User: The target is Transporter, from the Pseudomonas syringae group.

Target sequence: MKWYPILGVFTLAIMVGANAADKVEVSNLTVTDTASGKIHYIQGTAHNVSGAPLGFVALTFKLYDSEDNVVGNALAVGQGIGTNENYKFSTGTTLEFSRVELSSIETQ

Starting nanobody, numbered sequentially along the chain: DVQLVESGGGLVQPGGSLRLSCAASGFTISDYTMGWFRQAPGKEREFIGAIIFGSVNPYYAVSEKGRFTISRDNSKNTLYLQMNSLRPEDTAVYYCAASSSPSPRFRSPSYYDYWGQGTLVTVSS

Here is the predicted structure of the unmutated complex.
């Protein structure tokens, strides 16, 4: 798994748990804001590398403040991702954070 | 205080349609994961679908795909379940539920912290 610290407003890091890391590769992780700055979208690409279709993929992100306290989480869910297909995810939050980390991947 | 109140249940003939409403108070529904469940007599609560906080599209149980539609109206703080092509096996008490913390367990009843009282749907000739 590669980490991309992208965007000047947020520091991005990917730390993948032990669950389905060998089945799904996450890349191009970014955070984009609405014009008002009130909603933050965590976006990226989940690539099915499992060798089989995945009926369910859940990506859980931990959100941290500038002192590395956990302030919450976010969830992106994909359904029916075929072999070697990409799922472009986007999940929003109103929580304020300075760093996001992919904490787990679950598949079925 | 957080409160969910379902309405719109009733008697409907097979092939008919109903729209259920879930009025929320004490929180803003767009900040929560909102789910629909049902419980037929003698059965466990069954997941129908949810709008996961942060997602634009609802997630549906595979068995309900194509007949049921979940939507929300943020100006009314209300969640909806549109049910079409109803069958006798859809007879159940329908519940809406809410959780403030996103989780991969959103298909499980135990994930949700807040529940409405339910509204009865009876599909019968």
């Amino acid at each position: 798994m590669k980490w991309y610290p992208i965007l000047g407003v947020f520091t991005l890091a990917i730390m993948v748990g032990a669950n389905a890391a060998d089945k799904v590769e996450v890349s191009n992780l970014t955070v984009t804001d609405t014009a008002s700055g009130k909603i933050h979208y965590i976006q990226g690409t989940a690539h099915n590398v499992s060798g089989a279709p995945l009926g369910f993929v859940a990506l859980t992100f931990k959100l941290y403040d500038s002192e590395d306290n956990v302030v919450g989480n976010a969830l992106a869910v994909g359904q029916g991702i075929g072999t070697n297909e990409n799922y472009k995810f986007s999940t929003g939050t109103t929580l304020e954070f300075s760093r996001v980390e992919l904490s787990s991947i679950e598949t079925q | 205080d957080v409160q969910l109140v379902e309405s719109g249940g009733g008697l409907v003939q097979p092939g008919g349609s109903l729209r259920l409403s879930c009025a929320a108070s004490g929180f803003t529904i767009s900040d929560y994961t909102m789910g629909w469940f049902r419980q037929a007599p003698g059965k466990e609560r069954e997941f129908i679908g949810a709008i996961i906080f942060g997602s634009v599209n609802p997630y549906y149980a595979v068995s309900e795909k194509g007949r049921f539609t979940i939507s929300r109206d943020n100006s009314k703080n209300t969640l909806y379940l549109q049910m079409n092509s109803l069958r006798p096996e859809d007879t159940a008490v329908y519940y809406c539920a809410a959780s403030s913390s996103p989780s991969p367990r959103f298909r499980s009843p135990s994930y949700y912290d807040y529940w409405g009282q339910g509204t009865l749907v009876t599909v019968s000739s």

Model: The structures and binding outcomes here are all computational predictions, not assay results.

User: Would S103T strengthen how the binder grips the target?

Model: No, it weakens the predicted grip, so serine stays. This CDR3 residue only grazes target L75, as either serine or threonine. The extra methyl group gains no new partner, and the contacts do not explain the loss.

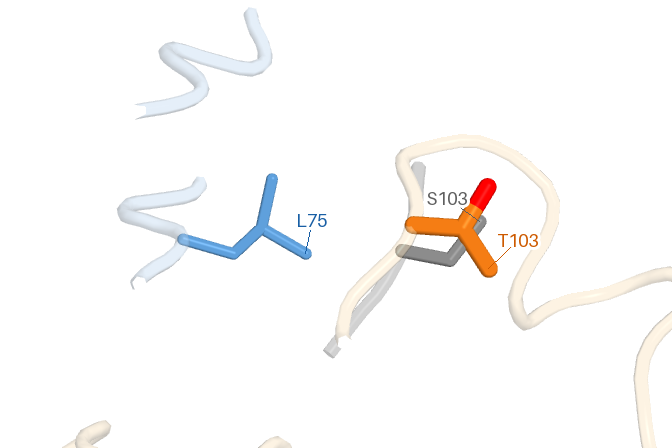
S103T near target L75, with the old side chain gray, the new one orange and the target blue. Dashes in these pictures mark polar contacts in a single prediction; some don't hold up in repeat predictions, and the text doesn't count them.

User: Does Y59D retain, exceed, or fall short of the binding of the running best?

Model: It is predicted to fall far short. Binder Y59, in CDR2, rests against target F56, V77 and Q79. Aspartate puts a short, charged group in place of the ring, probably a poor match for this largely hydrophobic patch, and the binder can no longer be placed reliably.

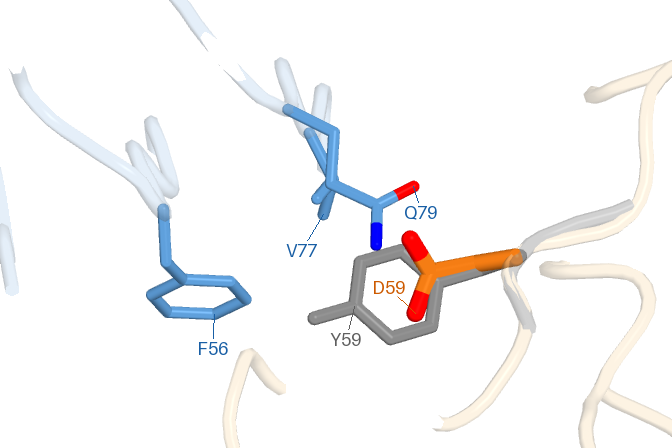
Y59D laid onto the earlier design's pose, with target F56, V77 and Q79.

User: S55G: keep or toss, binding-wise?

Model: Toss; modelled binding worsens. Binder S55, in CDR2, brushes target L75, while glycine brushes target T91 instead. Such light contacts explain little, though losing the hydroxyl or loosening the loop may matter.

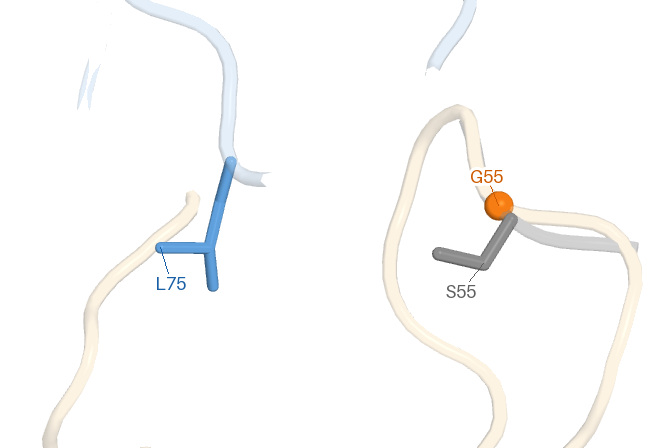
S55G beside target L75.

User: Quick sanity check on P104D: gain, loss, or wash?

Model: A large predicted loss. Binder P104, in CDR3, nestles against target A58, L75 and E106, and with aspartate no dependable complex emerges. The substitution trades a rigid, nonpolar ring for a negative charge that target E106 may repel.

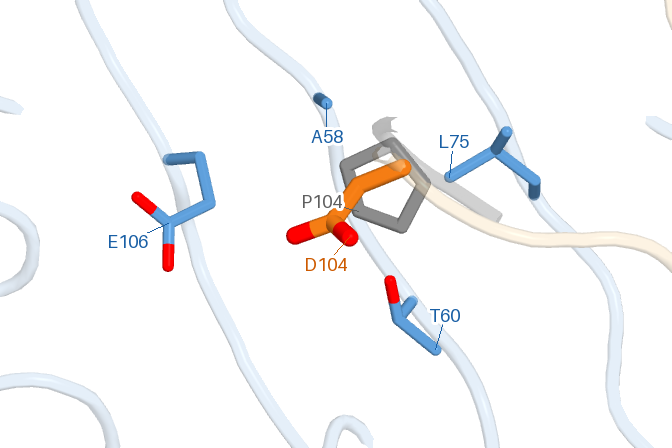
P104D with target A58, T60, L75 and E106.

User: How would you describe the impact of Y59W on binding?

Model: Strongly negative, by prediction. Tyrosine's fit against target F56, V77 and Q79 gives way to an uncertain binding arrangement. Tryptophan is also aromatic, so its greater bulk or different shape may be the obstacle.

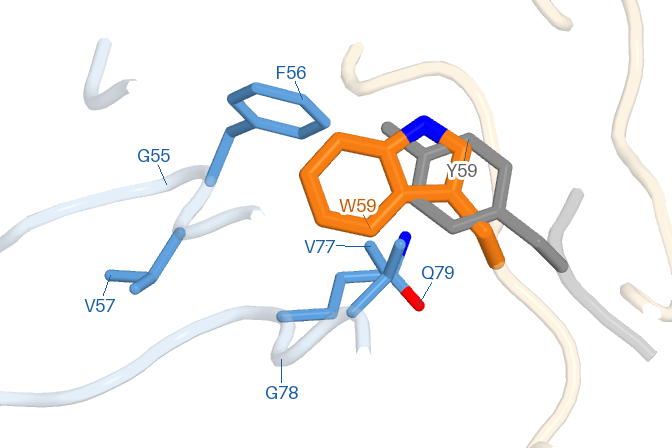
Y59W among target G55, F56, V57, V77, G78 and Q79.

User: Predict the direction in which Y59A shifts affinity for the target.

Model: Downward; expected affinity drops sharply. The model finds no convincing way to seat the binder. Alanine is nonpolar, but its methyl group is presumably too small to cover target F56, V77 and Q79 as tyrosine does.

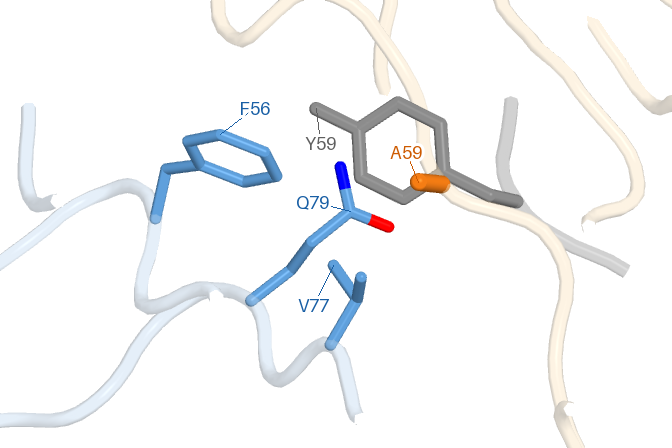
Y59A facing target F56, V77 and Q79.

User: Would R107D strengthen the binder's grip?

Model: No, the computed grip is much weaker. Binder R107, in CDR3, lies against target F56 and hydrogen-bonds to target Q108. With aspartate, the binder's placement is in doubt. Arginine's long chain and flat guanidinium suit an aromatic neighbour, whereas a short carboxylate probably replaces neither contact.

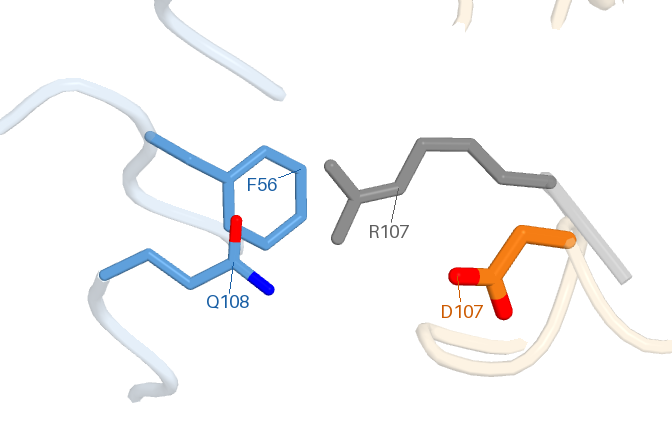
R107D with target F56 and Q108.

User: Determine whether S99N retains, exceeds, or falls short of the binding of the running best.

Model: It exceeds it in the predictions and becomes the running best. Neither serine nor asparagine at this CDR3 position keeps steady contact with the target, so direct contacts do not account for the gain. The amide might help shape the loop.

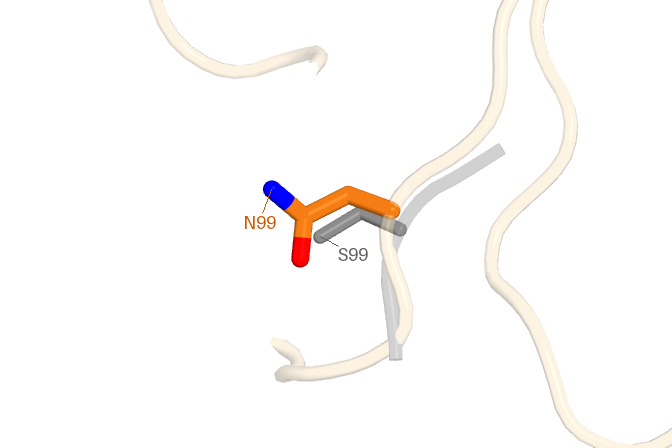
S99N, with no target residue close enough to be drawn.

User: P102V, on top of S99N: keep or toss?

Model: Toss; predicted binding worsens greatly. In the running best, binder P102 in CDR3 makes a backbone hydrogen bond to target N73. Valine instead presses against target N73, A74 and L75. It touches more of the target yet fares worse, perhaps because the hydrogen bond or proline's restraint on the loop matters more.

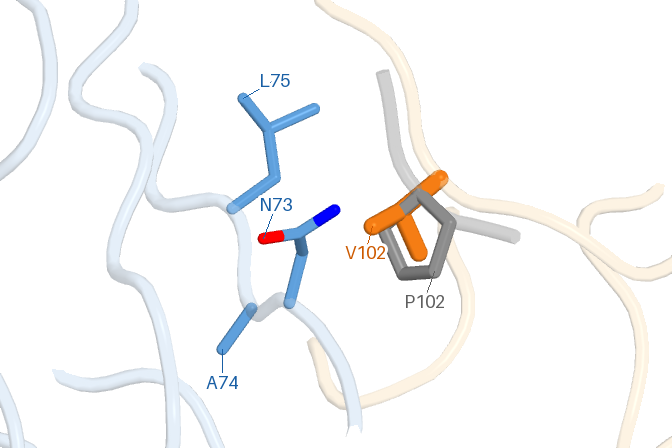
P102V alongside target N73, A74 and L75.

User: A quick check on Y59T: gain, loss, or wash?

Model: A heavy loss in modelled binding, with no trustworthy bound structure. Threonine has a hydroxyl, as tyrosine does, but apparently that cannot stand in for a ring spread across target F56, V77 and Q79.

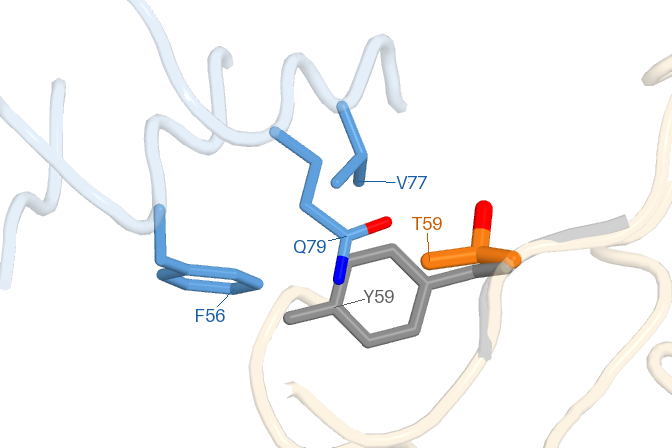
Y59T superimposed on the earlier design's pose, with target F56, V77 and Q79.

User: What impact does F53A have on binding?

Model: A positive one, by prediction, so F53A joins S99N in the running best. Binder F53, in CDR2, leans on target T93, whereas alanine only skims target T91 and G92. Elsewhere, binder P102 regains its starting contact with target A74. Removing the bulky ring may let the binder settle better against this strand of small residues.

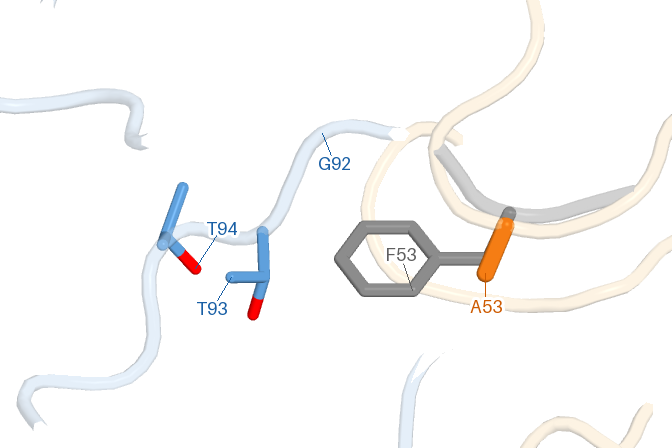
F53A next to target G92, T93 and T94.

User: In which direction does G54A shift affinity?

Model: Upward; predicted affinity rises, and the running best now carries G54A too. Binder G54, in CDR2, forms a backbone-to-backbone hydrogen bond with target G92. Alanine keeps it and also tucks against target I39, G92 and T93.

Other hydrogen bonds appear at this step: binder D31 with target T94, and binder S55 with target T91 and the backbone of target G92. The added methyl plausibly fills a small space and steadies the loop along the strand.

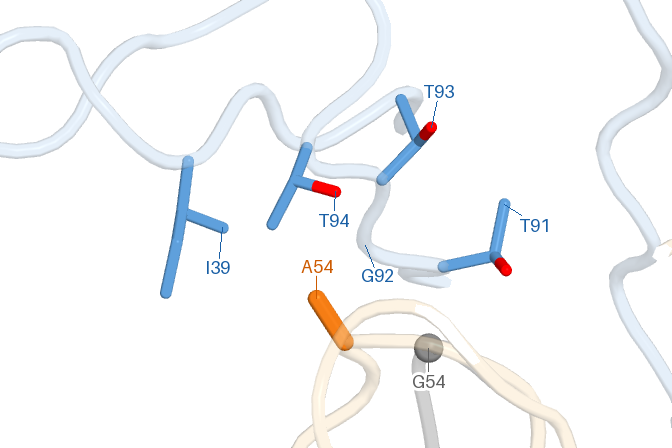
G54A with target I39, T91, G92, T93 and T94.

User: Would F106L tighten the binder's hold on the target?

Model: No, the predicted hold is far weaker. Binder F106, in CDR3, sits on the hydrophobic surface of target F56, L75 and V77, and the leucine variant has no well-defined docking position. Leucine is hydrophobic too, which suggests that this surface needs the breadth of a flat ring.

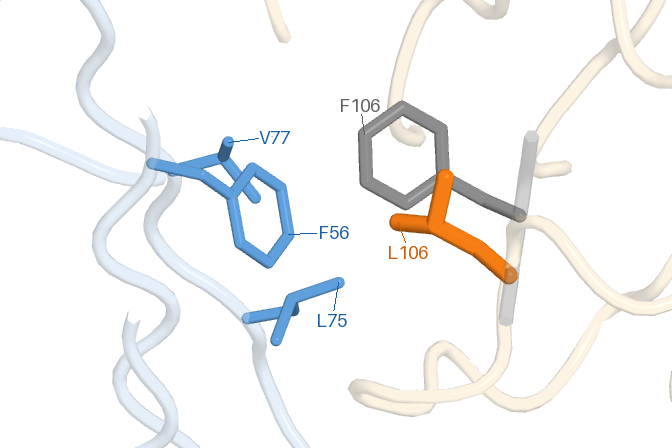
F106L near target F56, L75 and V77.

User: Does Y59L match, exceed, or fall short of the running best?

Model: It falls far short in computed binding, and the complex becomes uncertain. Leucine offers more nonpolar bulk than alanine, but its branched shape seemingly cannot reproduce tyrosine's fit on target F56, V77 and Q79.

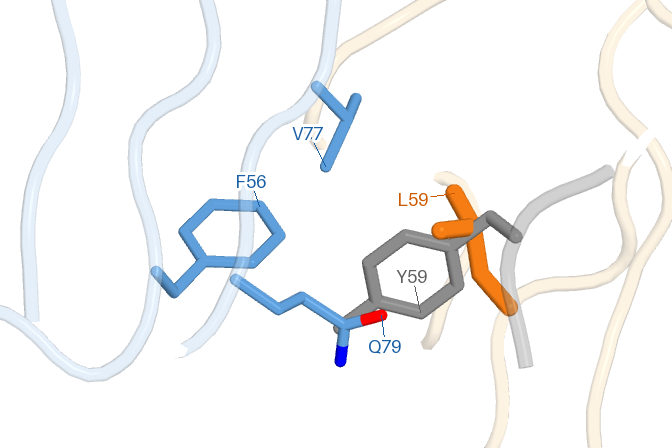
Y59L with target F56, V77 and Q79.

User: Y59H: keep or toss, binding-wise?

Model: Toss; expected binding worsens severely, with no reliable orientation for the binder. Histidine keeps a flat ring, but a smaller and more polar one, probably less suited than tyrosine to spanning target F56, V77 and Q79.

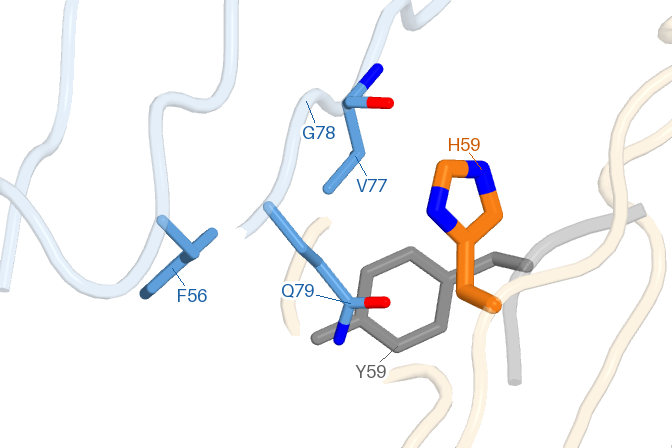
Y59H beside target F56, V77, G78 and Q79.

User: Sanity check on Y59E: gain, loss, or wash?

Model: A steep predicted loss. Tyrosine's packing on target F56, V77 and Q79 is replaced by no clear binding mode. Glutamate reaches farther than aspartate, but likely shares its problem of bringing a charge, and no ring, to a mostly nonpolar patch.

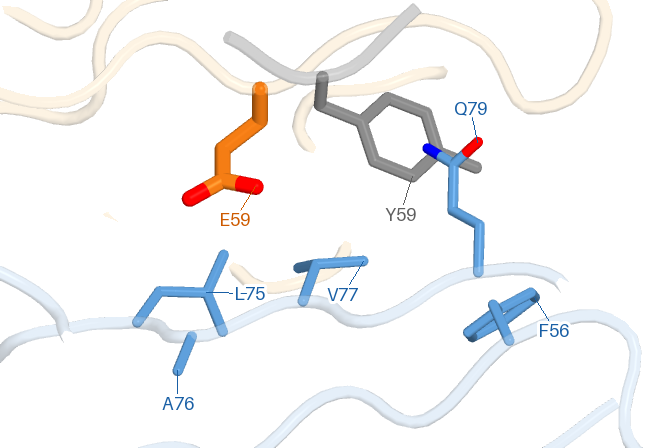
Y59E among target F56, L75, A76, V77 and Q79.

User: How would you describe the effect of P104V on binding?

Model: Very negative in the model. Proline fits against target A58, L75 and E106, while valine leaves the binder's position unresolved. Since both valine and aspartate fare badly, charge alone is an unlikely explanation, and proline's shape or backbone constraint probably matters.

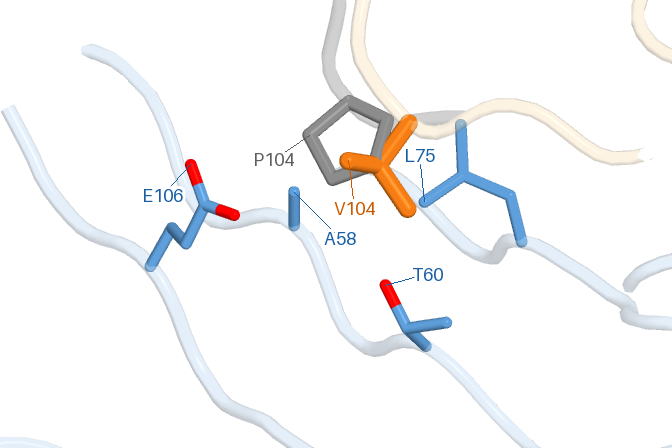
P104V laid onto the earlier design's pose, with target A58, T60, L75 and E106.

User: Which design is best overall?

Model: The one carrying F53A, G54A and S99N. It is predicted to bind far better than the starting nanobody, and its interface is modelled with confidence.

Final sequence: DVQLVESGGGLVQPGGSLRLSCAASGFTISDYTMGWFRQAPGKEREFIGAIIAASVNPYYAVSEKGRFTISRDNSKNTLYLQMNSLRPEDTAVYYCAANSSPSPRFRSPSYYDYWGQGTLVTVSS

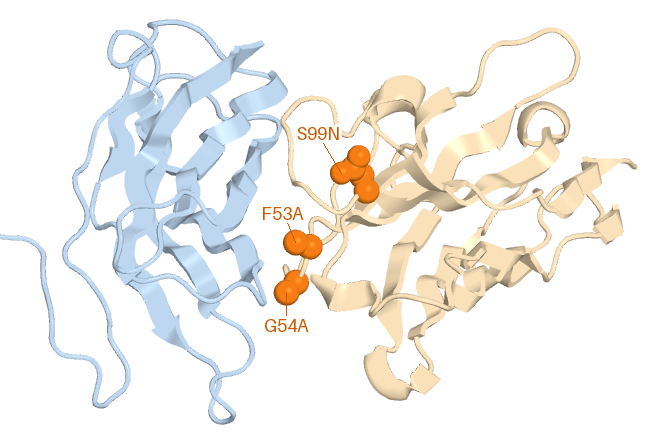
The whole final complex, with the target pale blue, the binder pale orange and the side chains that differ from the start as orange spheres.

User: What does this target want from a binder?

Model: The predictions favor aromatic cover for the hydrophobic strand surface around target F56, L75 and V77, supplied by binder Y59 and F106. In CDR3 they favor proline at 102 and 104, the long arginine at 107 that reaches target F56 and Q108, and asparagine over serine at 99, away from direct contact. Binder I52, V56 and Y60 also touch the target, but no substitution tests them.

Along target T91 to T94, the predictions favor small CDR2 residues: alanine at 53 and 54, and serine at 55. These allow close packing and hydrogen bonds to the target's backbone, with binder D31 bonding nearby.

They disfavor replacing binder Y59, even with another ring, and swapping F106 for leucine. Other binder changes to avoid are aspartate at 104 or 107, valine in place of either proline, threonine at 103 and glycine at 55.